Target, the RNA polymerase Rpb3/Rpb11 dimerization domain containing protein from Entamoeba: MSNGISYTIEGEDHTFANPLRHVIANLPDTDLCGYSIPHPSDTKVVFRIQTQKSSKKTPFDVMEDGCKELIRQMDELNELYEAAF

Starting nanobody, numbered sequentially: EVQLVESGGGLVQPGGSLTLSCAASGFTISNRILAWYRQAPGKKRELVAGILSPRITAYMDSVKGRFTISRDNAKNSVYLQMNSLRAEDTAVYYCAARRYGGPYYSFYWGQGTLVTVSS

Modelled complex:
Amino acid sequence: MSNGISYTIEGEDHTFANPLRHVIANLPDTDLCGYSIPHPSDTKVVFRIQTQKSSKKTPFDVMEDGCKELIRQMDELNELYEAAF
Amino acid sequence: EVQLVESGGGLVQPGGSLTLSCAASGFTISNRILAWYRQAPGKKRELVAGILSPRITAYMDSVKGRFTISRDNAKNSVYLQMNSLRAEDTAVYYCAARRYGGPYYSFYWGQGTLVTVSS
Repeated sequence: MSNGISYTIEGEDHTFANPLRHVIANLPDTDLCGYSIPHPSDTKVVFRIQTQKSSKKTPFDVMEDGCKELIRQMDELNELYEAAF
Repeated sequence: EVQLVESGGGLVQPGGSLTLSCAASGFTISNRILAWYRQAPGKKRELVAGILSPRITAYMDSVKGRFTISRDNAKNSVYLQMNSLRAEDTAVYYCAARRYGGPYYSFYWGQGTLVTVSS
């Protein structure tokens, strides 16, 4: 791929971006996933994502899968927390 | 009937600007993944820009800073503002909206509008 895809997520910082990057990076369709906050005073996060050349998924699919997996992990954590009380 | 209809393509000189429009009917564009793709002669269709949610936008690196995707929910329309056009941007541009209930990772597609960047 001569170009990667950059995603700008407004209204977020490291608290959201760090776990999302980890989840996306571990998806089987992901080749590379990193993020940065171009202007520390801004609440914008820029992700750079490249998919595996063998994958039929688009970069949109990978970002969507990552967000869904993060939600699933948060729901699972919530259930464990609720069960302890 | 679901339709996406692009307009606004044409011939433009290098460094020029164009605005592409895409009118949707048969569904609302709210809360959907929306995108512009392009296909140059002899090349595969490639993602140009997308809106994944109200807070998440995406651009291919070669157009970031020059192209802007936007939408107008009231007009049920998607736009691509293209500035600082280059010969490499010559392609048929397609509007796309995520299709739910169909095959995995599928989109509704428009017919395309031709953009030619030439002296």

No binding was measured here; every structure and outcome is a prediction.

## Variant 1

With G50→N/R55→K in the binder's CDR2, predicted affinity decreased relative to the starting design. G50 had grazed target F60, while R55 had hydrogen-bonded to target E10 and formed a salt bridge with E12. The variant could not be placed reliably, and neither swap can be singled out.

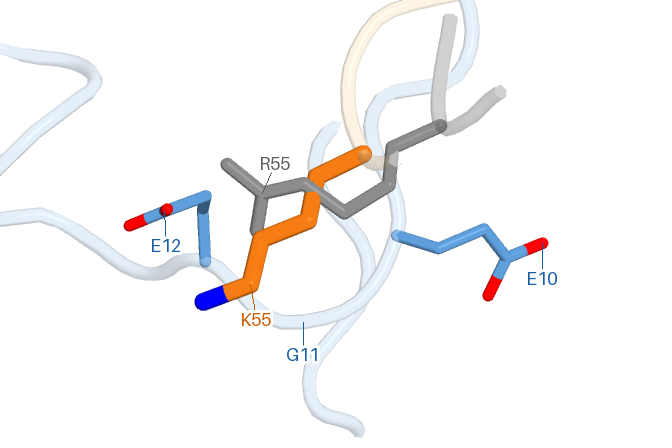
R55→K beside target E10, G11 and E12, with the old side chain gray, the new one orange and target residues blue. These views use one predicted model apiece and draw its polar contacts as dashes; the text goes by what most predictions agree on, which may be fewer bonds.

## Variant 2

L52→I was predicted to be roughly affinity-neutral. Both side chains lay against target Y7 and F60, suggesting that this aromatic patch accepted either branching pattern. Binder Y104 also gained a contact with target K57, but the start remained the running best.

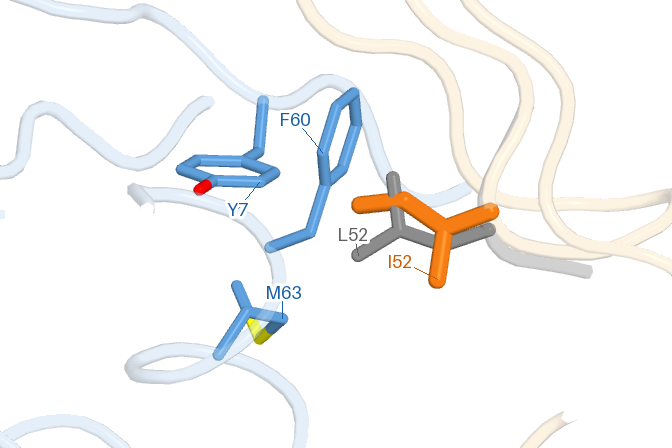
L52→I near target Y7, F60 and M63.

## Variant 3

The predicted effect of R55→I on binding was detrimental. Isoleucine cannot reproduce arginine's salt bridge with target E12, which may have mattered in this background, although no dependable pose emerged to show it.

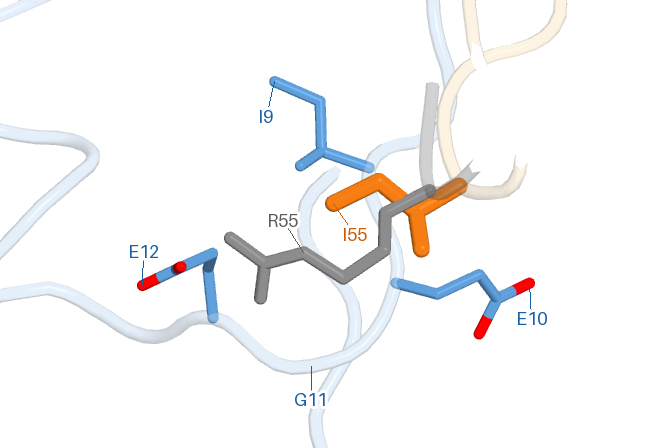
R55→I beside target I9, E10, G11 and E12.

## Variant 4

R98→P in CDR3 was expected to weaken binding relative to the running best. Arginine had paired with target E64. Proline removes that charge and restricts the backbone; either could explain why the model found no convincing arrangement.

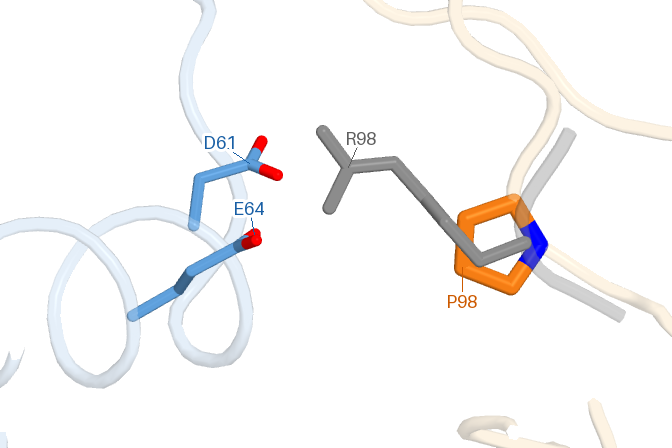
R98→P near target D61 and E64, overlaid on the earlier pose.

## Variant 5

With T57→S/A58→S/Y105→D, computed affinity decreased. Binder T57 had bonded to the backbone of target T8, A58 had touched target Y7, and Y105 had contacted target D61 and D65. The new geometry was uncertain, but aspartate could have been repelled by those two acids.

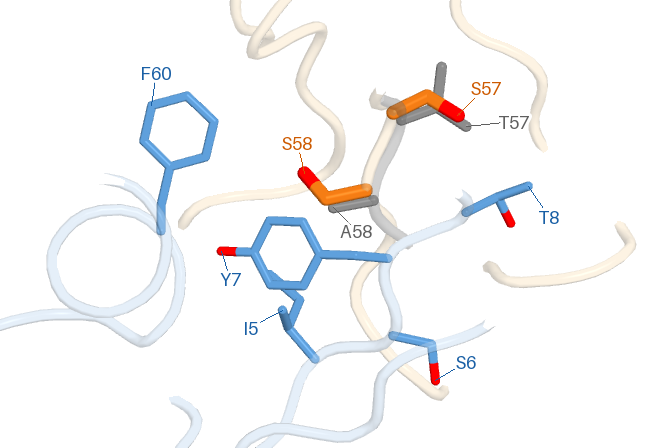
A58→S/T57→S with target I5, S6, Y7, T8 and F60.

## Variant 6

L52→E/R55→S/I56→L was modelled as affinity-reducing. The original residues had met target Y7 and F60, E10 and E12, and I9, respectively. Burying a charge against aromatic rings is usually costly, though three swaps and an unresolved pose left the cause open.

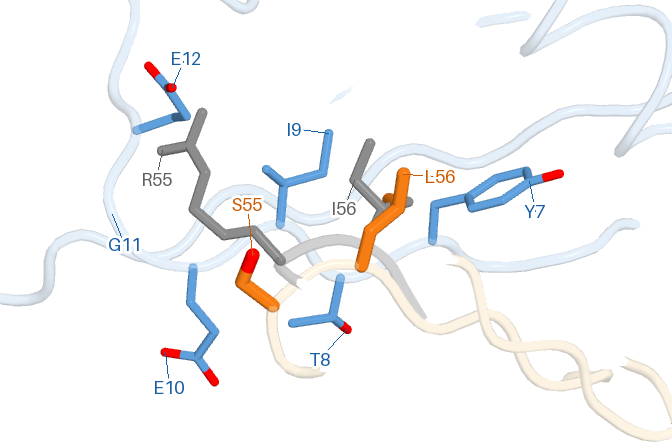
R55→S/I56→L along target Y7 through E12.

## Variant 7

The computed effect of G50→D/T57→S/R98→H was unfavorable. Aspartate may have crowded target F60, and mostly uncharged histidine would poorly replace the salt bridge to target E64. No trustworthy structure was available to check either idea, and the start stayed the running best.

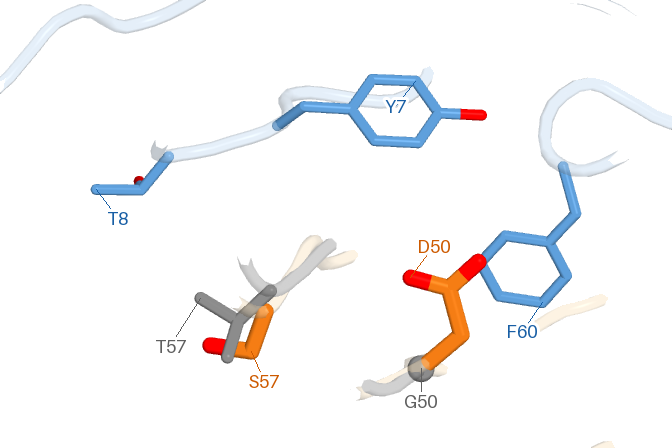
G50→D/T57→S near target Y7, T8 and F60, overlaid on the earlier pose.

## Variant 8

L52→M/Y59→N was predicted to benefit binding and became the running best. M52 kept leucine's contacts with target Y7 and F60 and also reached M63 and E64 on the target helix. Binder N59 preserved the backbone hydrogen bond to target S6. Methionine's longer, flexible chain plausibly filled the patch better, although neither swap was tested alone. Elsewhere, binder K64 and Y105 lost their packing against target S6 and D61, respectively.

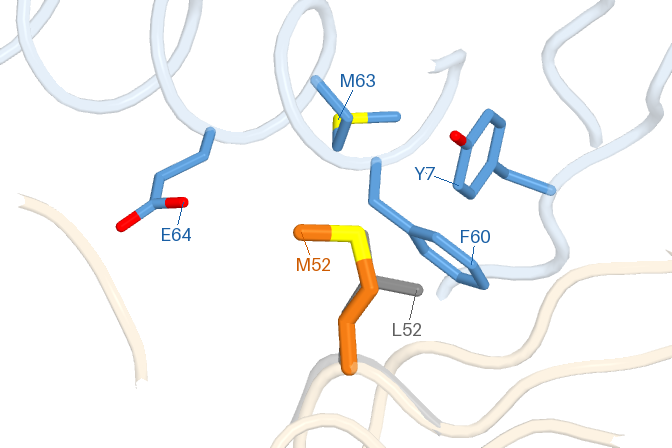
L52→M among target Y7, F60, M63 and E64.

## Variant 9

With I33→K/R55→I, predicted affinity fell below the running best. In CDR1, K33 still touched target F60 and also reached E64. I55 kept the backbone bond to target E10, trading the E12 salt bridge for packing against I9. Either that trade or a charge beside F60 could have been responsible.

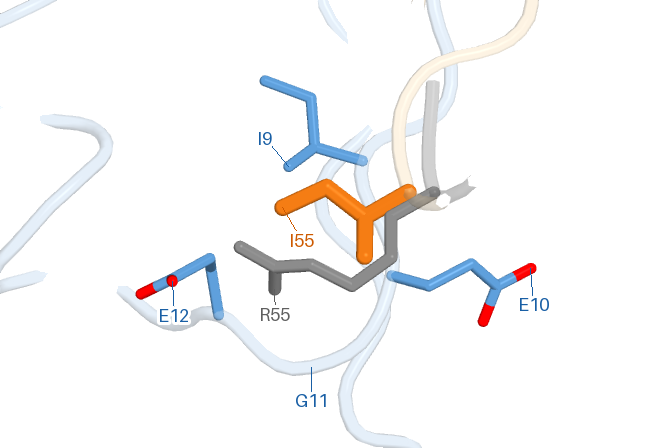
R55→I with target I9, E10, G11 and E12.

## Variant 10

R55→I/P103→R/Y104→G was computed to be affinity-enhancing and was carried forward. I55 again rested against target I9 and E10. In CDR3, P103 and Y104 had made no lasting contact, whereas R103 formed a salt bridge with target D65, despite nearby target K57, and the G104 backbone hydrogen-bonded to target D61. Binder Y37 also met target F60, while M52 lost target E64.

Since R55→I had fared worse in earlier backgrounds, the CDR3 pair seemed the likelier source of the gain, though it was not isolated.

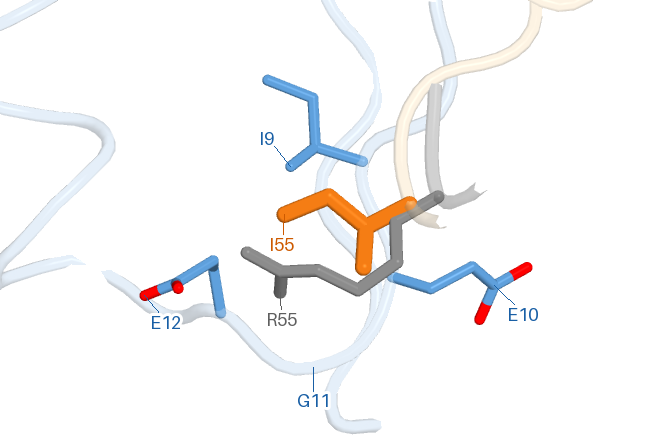
R55→I next to target I9, E10, G11 and E12.

## Variant 11

The predicted effect of I33→F/R103→K was strongly detrimental. I33 had sat against target F60 and E64, where phenylalanine may have been too bulky. Lysine kept the charge at 103 but lacked arginine's broad hydrogen-bonding group for target D65. Without a settled pose, both explanations remained tentative.

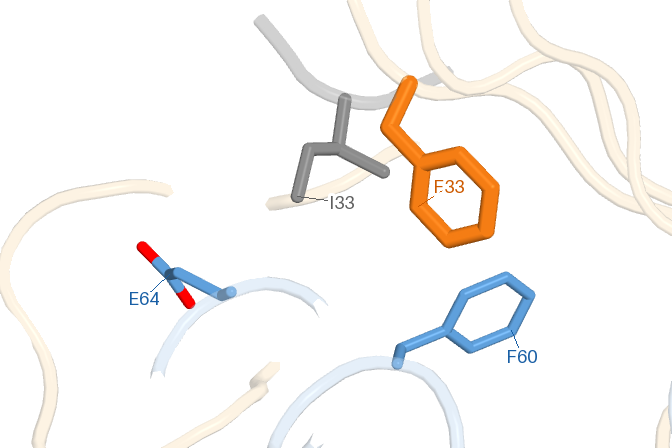
I33→F near target F60 and E64.

## Variant 12

R98→A/Y105→F was expected to bind far more weakly than the running best. R98 had by now bridged target D61 and E64, and Y105 had touched target T58. The variant's placement was unreliable, but losing the salt bridges seemed more serious than losing a hydroxyl.

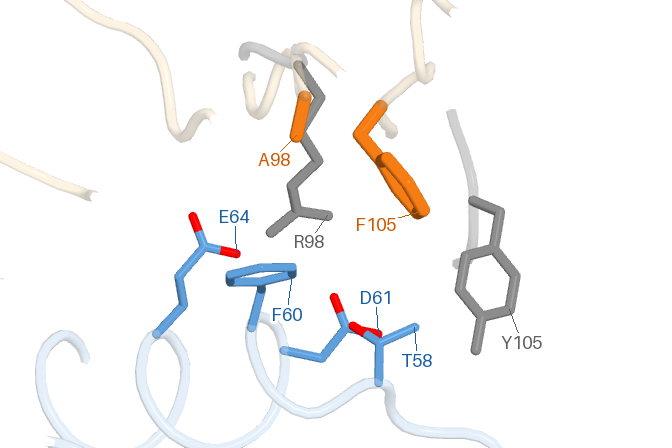
Y105→F/R98→A with target T58, F60, D61 and E64, overlaid on the earlier pose.

## Variant 13

With Y100→A in CDR3, predicted affinity increased, giving a new running best. Tyrosine had only brushed target E64, and alanine made no consistent contact. Binder Y37 lost its contact with target F60, and G101 its backbone bond to target E64. These contacts did not explain the gain.

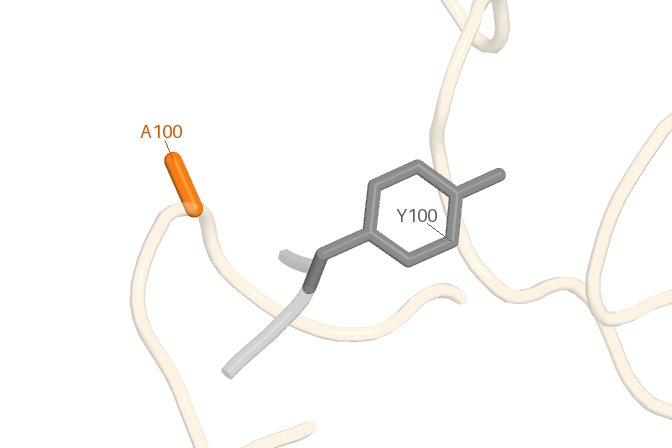
Y100→A, with the old binder overlaid on the new pose and no target residue close enough to draw.

## Variant 14

I55→R/N59→Y/R103→Y was predicted to be affinity-reducing. R55 regained its salt bridge with target E12, and Y59 kept the backbone bond to target S6. Y103 hydrogen-bonded to target K57 and D65 but could not form a salt bridge, and binder L47 lost target I5. Those losses may have outweighed the recovered E12 pairing.

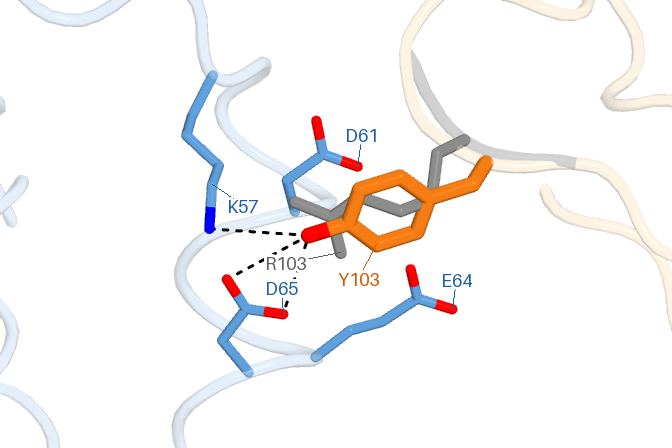
R103→Y near target K57, D61, E64 and D65.

## Variant 15

The modelled effect of I55→G/R98→K/R103→F was severely detrimental, and no credible pose resulted. Glycine removed the side chain that had met target I9, while the other swaps replaced both arginines facing target D61, E64 and D65. Their separate costs could not be distinguished.

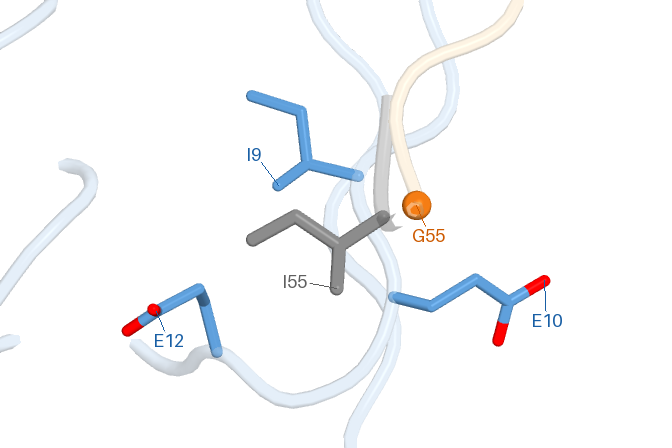
I55→G beside target I9, E10 and E12.

## Variant 16

R103→S was predicted to be highly detrimental relative to the running best. Arginine had lain against target D61 and paired with D65, even with target K68 nearby. Serine only skimmed D61. This lone swap suggested that the position needed arginine's reach and charge.

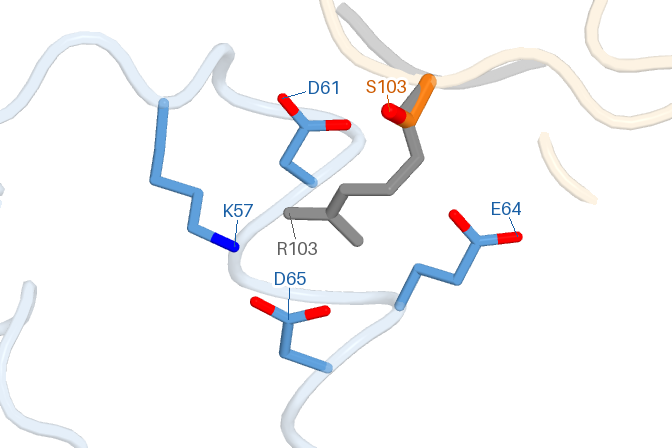
R103→S near target K57, D61, E64 and D65.

## The overall best

Variant 13 was the best design, carrying L52→M/R55→I/Y59→N/Y100→A/P103→R/Y104→G. It was predicted to bind far better than the start, with a confidently modelled interface.

Final sequence: EVQLVESGGGLVQPGGSLTLSCAASGFTISNRILAWYRQAPGKKRELVAGIMSPIITANMDSVKGRFTISRDNAKNSVYLQMNSLRAEDTAVYYCAARRAGGRGYSFYWGQGTLVTVSS

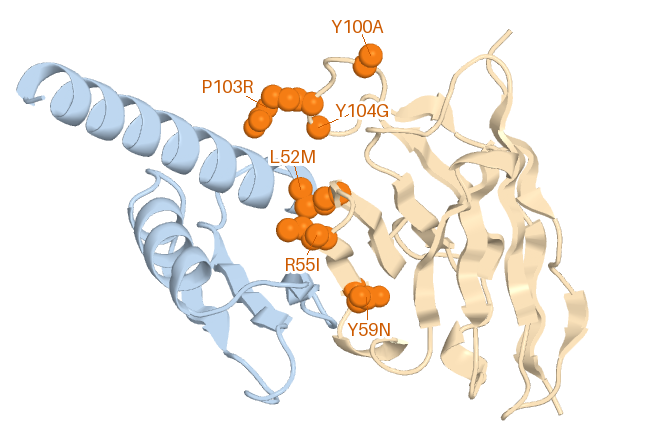
The final complex, with the target pale blue, the binder pale orange and side chains changed from the start as orange spheres.

## What this target wants

The predictions favored three features. The first was backbone pairing, with binder 55, 57, 59 and 61 hydrogen-bonded to target E10, T8, S6 and G4 along a strand and its adjoining loop. These bonds could survive side-chain changes at 55 and 59.

The second was nonpolar cover for target F60, supplied by binder I33, A35, L47, M52 and F107, with methionine also reaching target Y7 and M63.

The third was arginine at binder 98 and 103, facing the acidic helix residues D61, E64 and D65 of the target. Nearby, alanine was preferred to tyrosine at binder 100, and G104 supplied a backbone bond.

The predictions argued most directly against replacing either arginine. Charged or polar residues at binder 33, 50 or 52, and phenylalanine at 33, also looked worth avoiding, though each was tried only alongside other swaps.